The target is a Uma2 family endonuclease from Ferruginibacter sp., and the binder is a minibinder of 72 residues.

Target sequence: MNPLTEHRKFETVEEYLAFEEKSEVRHEYYLENLIEMSGTSYNHNNLVFYLSAFFRYNLQRLEYKISSEQVKLFIGSENIFFYPDVMVALPEEHQYYSTQPVLIAEVLSESTRKFDMIDKFIQYQKLDTLQYYLLVEPDKYLVILYKKAAEGDWQSNTFTAITDTIDLPKFNISIALKDIYEA

Starting binder sequence, the first parent sequence: MSLEEKVAEEMEDVFEEIYDEIKDDDDDDDDDDDDVEYFELIAIAPLPLYKKFKNDPEKLEIFKELFEELMN

Here is the predicted structure of the unmutated complex.
Amino acid sequence: MNPLTEHRKFETVEEYLAFEEKSEVRHEYYLENLIEMSGTSYNHNNLVFYLSAFFRYNLQRLEYKISSEQVKLFIGSENIFFYPDVMVALPEEHQYYSTQPVLIAEVLSESTRKFDMIDKFIQYQKLDTLQYYLLVEPDKYLVILYKKAAEGDWQSNTFTAITDTIDLPKFNISIALKDIYEA
Amino acid sequence: MSLEEKVAEEMEDVFEEIYDEIKDDDDDDDDDDDDVEYFELIAIAPLPLYKKFKNDPEKLEIFKELFEELMN
């Protein structure tokens, strides 16, 4: 099931936000195309909820803003708007989008898998503040962690064993695969 | 050789490098092919492939198309 797309040119953040405010559905904006967001499965929803709650609970006394699905990400260098499944971002004065995420997580689905694994992966590496990009497969034990190395280069780790632990040293926390998949 | 064929060949080189890094170097047993899961190769490959093609926009787009076919 492919999302509906429509060619549209927005030259400013304000143009996209004004369009999106009047829309009955949410749209991602990529390469001058509006991409209509679709509904999700229970498994997808549960994983987004678990991860959002995990980060909020473990990071609640820090300055980060944690959001799920409804706060936009703006990638200014590319004029792109996405709705990440989970986003941990630095605080900014505006309320409806972030430009400074530190962590993004996407829960994969059949309709978005290629987009999340390739297109978003490429664009997210352009975000100066991003330290972690997590991809979570709902229907098998598979988590991919992309992390920014000390020299600004990116590395990846793949987790496929239920006994695996995902370390996120920037936050001084760890996520057990067992907790993701048995939550 | 077409640009698409050149990109496919370069992608195969990267997959071979990933495969060699995963398998046990002390035991050059060819039966190791059965020990490397295809989904692990697909999960690992995007980063090194992107690094290879990121400075050539035309090849980058071809890589994205060919990789989508591999996930199929």

Nothing here was measured in a lab: the structures are computed models, and each mutation's effect was called from how a structure prediction model scored the interface.

Trial 1 was L47V. L47 sits on the binder's second helix, where its side chain packed against F121 on a target helix and against W154, Q155 and S156 on a neighboring strand. With valine there, the binder was expected to be weaker, so the parent sequence stayed as it was. The prediction did not settle on a position for V47. Valine is smaller than leucine and branches right beside the backbone, so it probably filled this greasy spot less well.

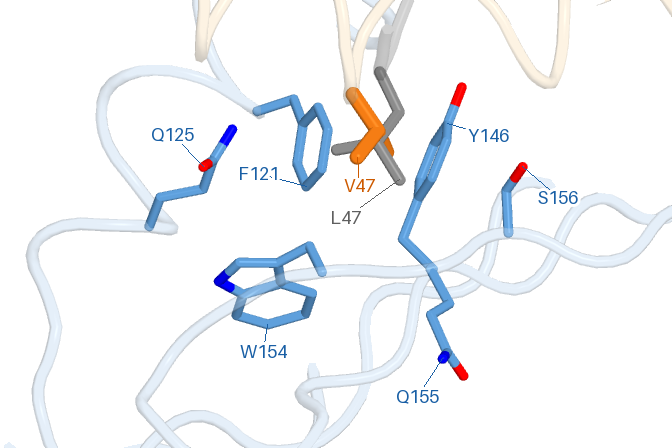
Close-up of L47V, with the old side chain in gray, the new one in orange and target residues including F121, W154, Q155 and S156 in blue. The close-ups each come from a single predicted structure, whose polar contacts are dashed; the text goes by what most predictions agree on, which may be fewer bonds.

Trial 2 was K51Y, one helical turn further along the same helix. K51 did two jobs: it formed a salt bridge with the target's D153, and its side chain hydrogen-bonded to the backbone of W154. Computed binding was essentially unchanged, and the mutation was not carried forward. Y51 gave up the salt bridge but kept a hydrogen bond to the W154 backbone. That shared bond may be why the swap cost so little.

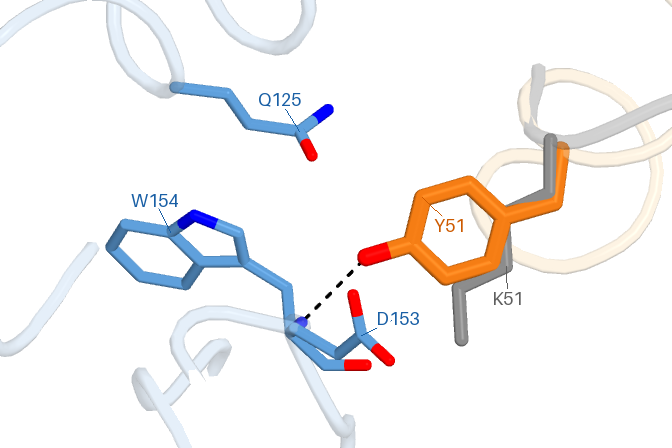
Close-up of K51Y, with the target's Q125, D153 and W154.

Trial 3 was M71F, near the end of the binder's third helix. M71 packed on K114 and M117, both on a target helix. The prediction put the variant level with the parent sequence, which was kept. F71 still covered K114 and M117, and it also reached R113. Both side chains are large and nonpolar, which probably explains why either one served here.

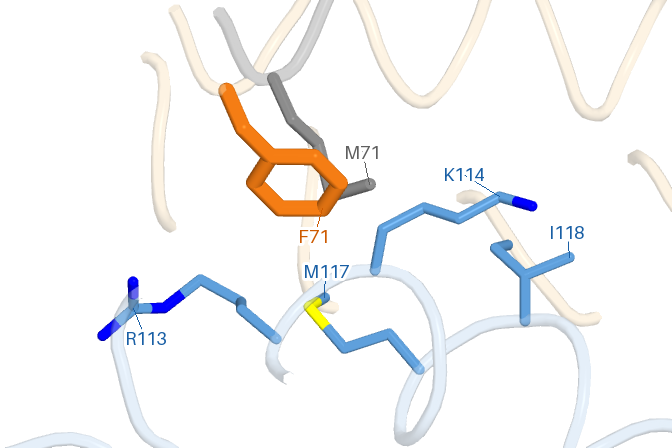
Close-up of M71F, with the target's R113, K114, M117 and I118.

Trial 4 was K64E, in the middle of the third helix. The carbon chain of K64 lay against the target's I118 and I122. Reversing the charge made the design a much weaker binder in the prediction, and the parent sequence stood. E64 had no clearly predicted position. The target's D119 is next to I118, so a likely reason is that a negative charge is unwelcome where a positive one suited the surroundings.

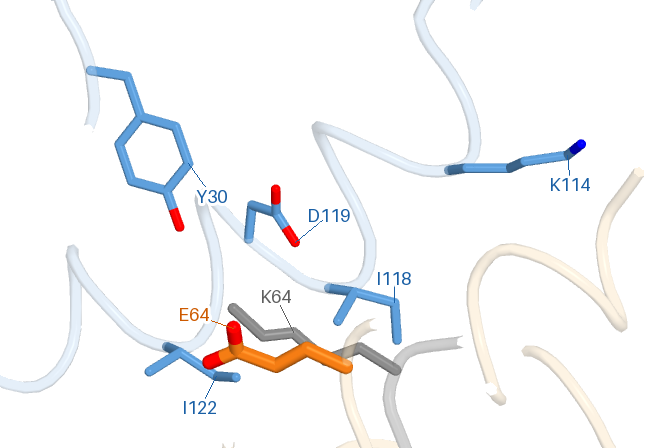
Close-up of K64E, with the target's Y30, K114, I118, D119 and I122.

Trial 5 was L47I, a return to the leucine that packed on F121, W154, Q155 and S156. Isoleucine has the same number of atoms as leucine, but its branch sits next to the backbone. The variant came out behind in the prediction and was dropped. As with valine, the new side chain was not placed with any certainty. Since isoleucine is no smaller than leucine, side-chain shape seems to matter at this position, not just bulk.

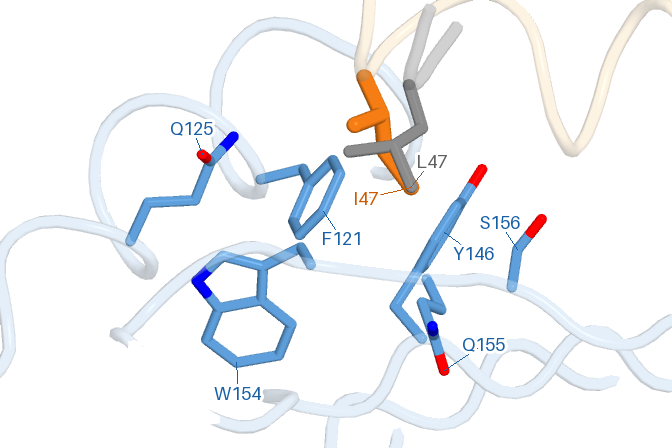
Close-up of L47I, with target residues including F121, Y146, W154, Q155 and S156.

Trial 6 was K64Y, which put an aromatic ring where K64 had lain along I118 and I122. Computed binding went down sharply, and lysine stayed in the parent sequence. No dependable contact was predicted for Y64. Tyrosine offers plenty of surface for packing but carries no positive charge, and neither did glutamate, so the charge of lysine is the plainest candidate for what was missed.

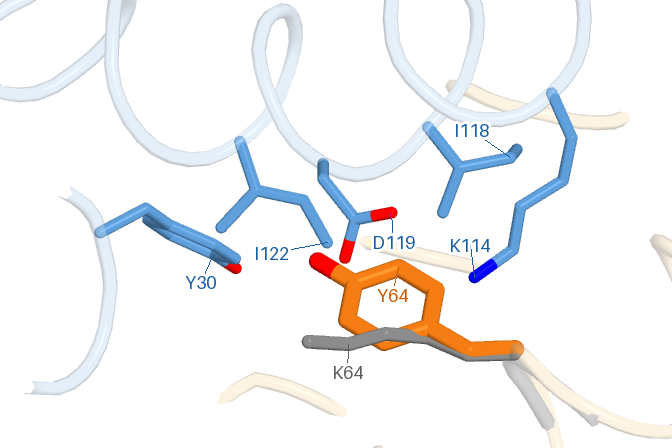
Close-up of K64Y, with the variant laid onto the earlier design's pose beside the target's Y30, K114, I118, D119 and I122.

Trial 7 was K51M. Methionine is about as long as lysine, but it has no charge to pair with D153 and cannot replace the side chain's hydrogen bond to the W154 backbone. This variant was expected to be a far weaker binder, and K51 was retained. M51 was left without a well-defined position. Tyrosine, which could still hydrogen-bond, had been tolerated here, so the loss of polar bonding is the likely problem.

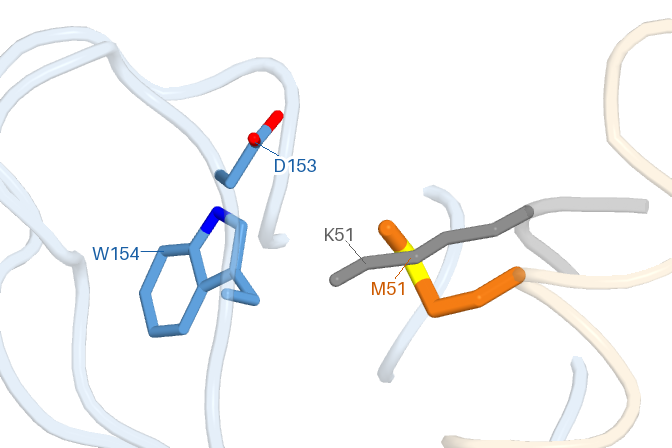
Close-up of K51M, with the target's D153 and W154.

Trial 8 was F39I, near the start of the second helix. In the parent sequence, F39 had no steady contact with the target, though K140 and L142 were in the neighborhood. The isoleucine variant fell behind in the prediction and was not kept. I39 found no reliable contact either, so the contacts do not explain the drop. The loss of the aromatic ring is one possible reason.

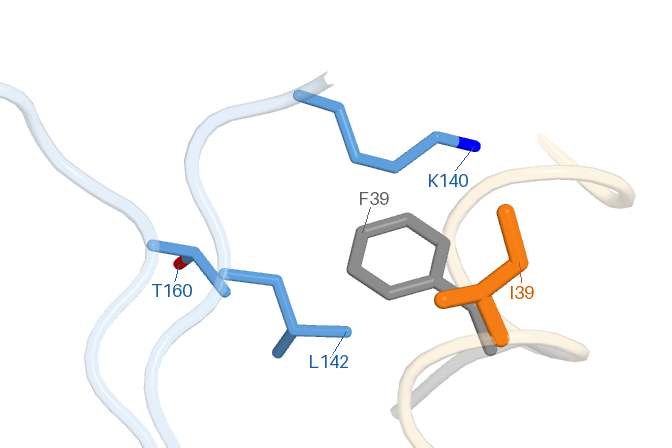
Close-up of F39I, with the target's K140, L142 and T160.

Trial 9 was F39Y, which kept a ring at that same position and added a hydroxyl group. Binding was predicted to be about as strong as before, so the parent sequence did not change. Y39 packed on K140, in a target loop, and on L142, in a strand. An aromatic side chain appears to suit this edge of the interface, with or without the hydroxyl.

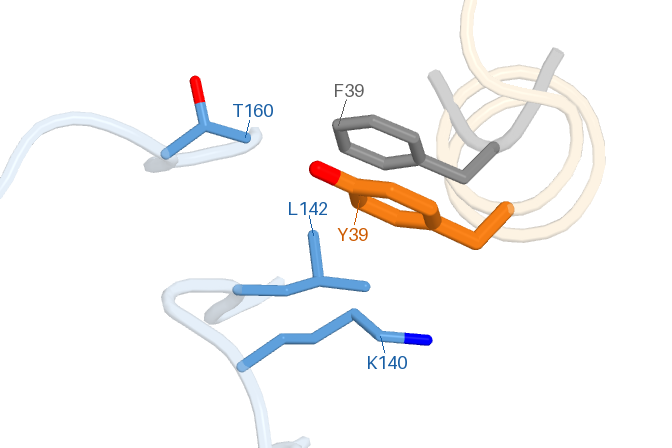
Close-up of F39Y, with the target's K140, L142 and T160.

Trial 10 was F63L, on the third helix. F63 packed on the target's I118. Leucine there led to a large predicted loss of binding, and phenylalanine remained. L63 was not confidently placed against the target. Leucine is smaller and has no ring, so it probably covered I118 less well, although one lost contact hardly accounts for so large a drop.

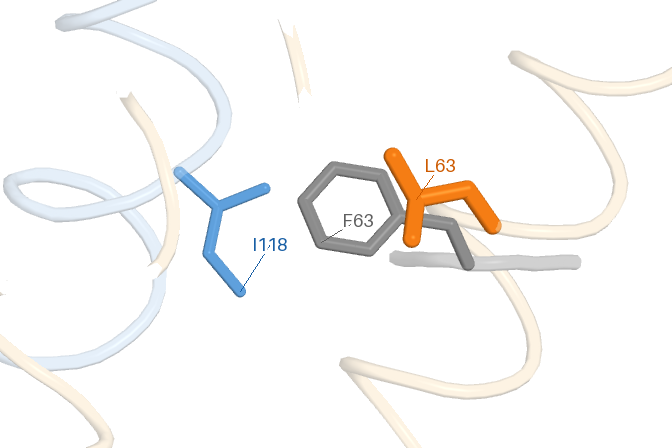
Close-up of F63L, with the target's I118.

Trial 11 was F67M, one turn further along the third helix. F67 also packed on I118. The methionine variant came out far ahead in the prediction and became the new parent sequence. M67 kept the contact with I118, and the binder's M71, itself unchanged, now reached I118 as well. A slimmer, more flexible side chain may have let the two methionines share that isoleucine, but the contacts do not fully explain a gain of this size.

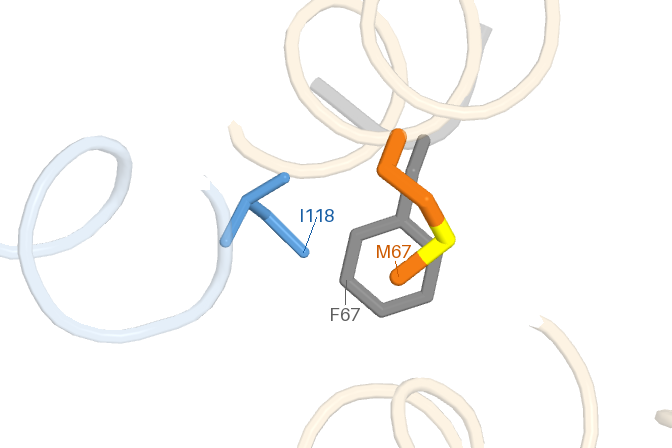
Close-up of F67M, with the target's I118.

Trial 12 was N72D, at the binder's last residue, in the loop after the third helix. N72 had hydrogen-bonded to the target's K114. With aspartate, computed binding went up, and the mutation joined F67M in the parent sequence. D72 itself came only loosely near K114, while the backbone of the binder's E68 gained a hydrogen bond to that lysine. A negative charge near a positive one is generally favorable, which may have helped even without a firm contact.

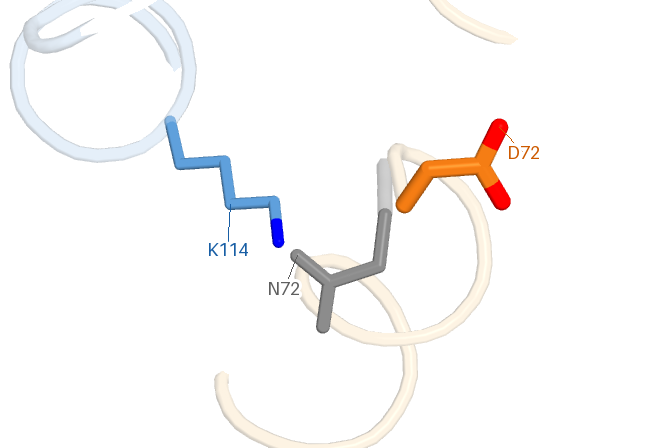
Close-up of N72D, with the target's K114.

Trial 13 was V36D, at the start of the second helix, where V36 had no steady contact with the target. The variant was expected to bind less well than the parent sequence, which was kept. This came despite a new salt bridge between D36 and K140, new packing of I42 on M117 and a hydrogen bond from K64 to Y30. On the other side of the ledger, F39 lost its packing on L142, and the E68 backbone lost its bond to K114. Those losses may have outweighed the gains.

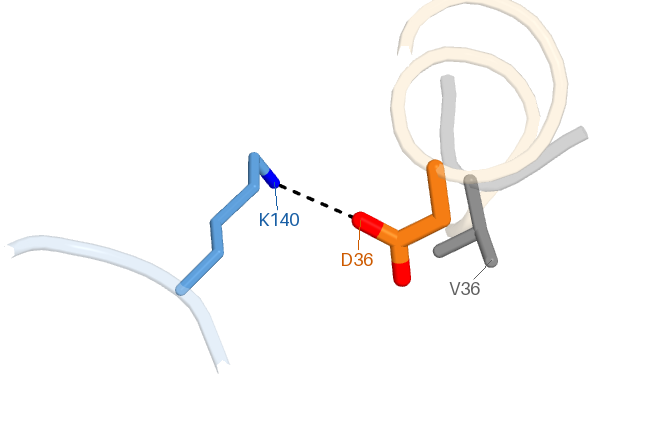
Close-up of V36D, with the target's K140.

Trial 14 was F39M. In the current parent sequence, F39 packed on K140 and L142. Replacing it with methionine was predicted to weaken binding severely, so F39 stayed. M39 made only slight contact with R113 and L142, although the backbone of the binder's A43 picked up a hydrogen bond to Y146. Methionine is nonpolar and fairly large but has no ring, and isoleucine, which lacks one too, had also done poorly.

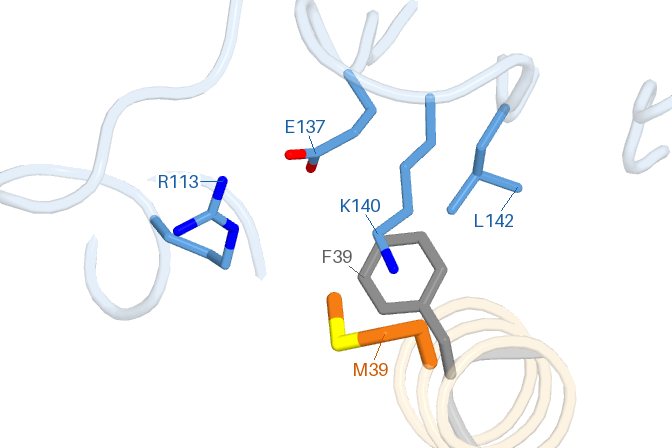
Close-up of F39M, with the target's R113, E137, K140 and L142.

Trial 15 was E40N, beside F39 on the second helix. E40 had no steady contact with the target. The asparagine variant was a weaker binder by the prediction, and the parent sequence was left alone. N40 no more than grazed T160. The mutation removed a negative charge, but the contacts do not show why that should matter.

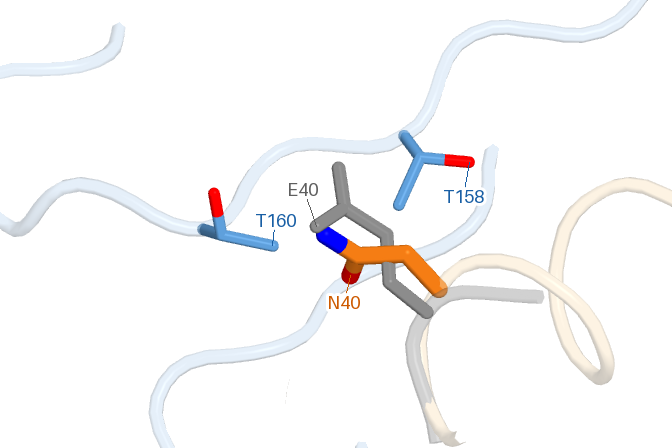
Close-up of E40N, with the target's T158 and T160.

The best design overall was therefore the start plus F67M and N72D, and it was predicted to bind far better than the start.

Final binder sequence: MSLEEKVAEEMEDVFEEIYDEIKDDDDDDDDDDDDVEYFELIAIAPLPLYKKFKNDPEKLEIFKELMEELMD

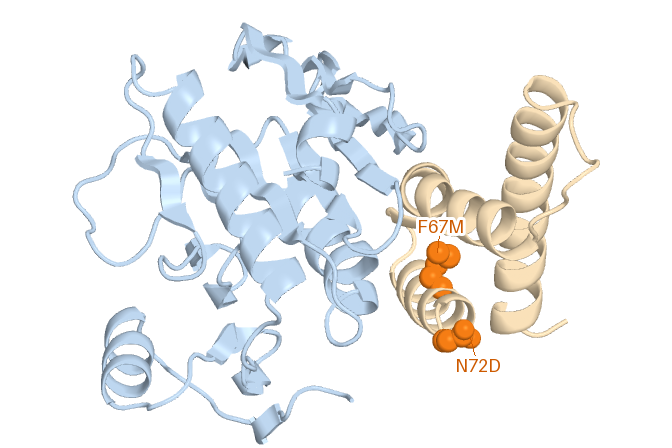
The whole final complex, with the target in pale blue, the binder in pale orange and the side chains that differ from the start as orange spheres.

What does this target want from a binder? The predictions favor two helices laid against the target helix that carries K114, M117, I118, F121 and I122, with the second helix also reaching the strands around L142 and W154. Position 47 wants leucine, which sits among F121, Y146, W154, Q155 and S156; valine and isoleucine, both branched beside the backbone, are best avoided. Position 51 needs a side chain that can hydrogen-bond to the W154 backbone. Lysine and tyrosine both served, while methionine did not.

Position 64 favors lysine, which in the final model packs on I118 and I122 and pairs with D119; neither a negative charge nor an uncharged ring replaced it. Position 39 calls for an aromatic ring near K140 and L142, not isoleucine or methionine. Around I118, phenylalanine is favored over leucine at 63, and methionine over phenylalanine at 67. Position 71 accepts either methionine or phenylalanine.

At the end of the chain, aspartate near K114 is favored over asparagine. Negative charge is not a general remedy, though: aspartate at 36 gained a salt bridge and still lost ground. At 40, glutamate is favored over asparagine, for reasons the contacts leave open. P46 and Y50 also pack on the target helix in the final model, but no mutation tested them, so their importance is only suggested.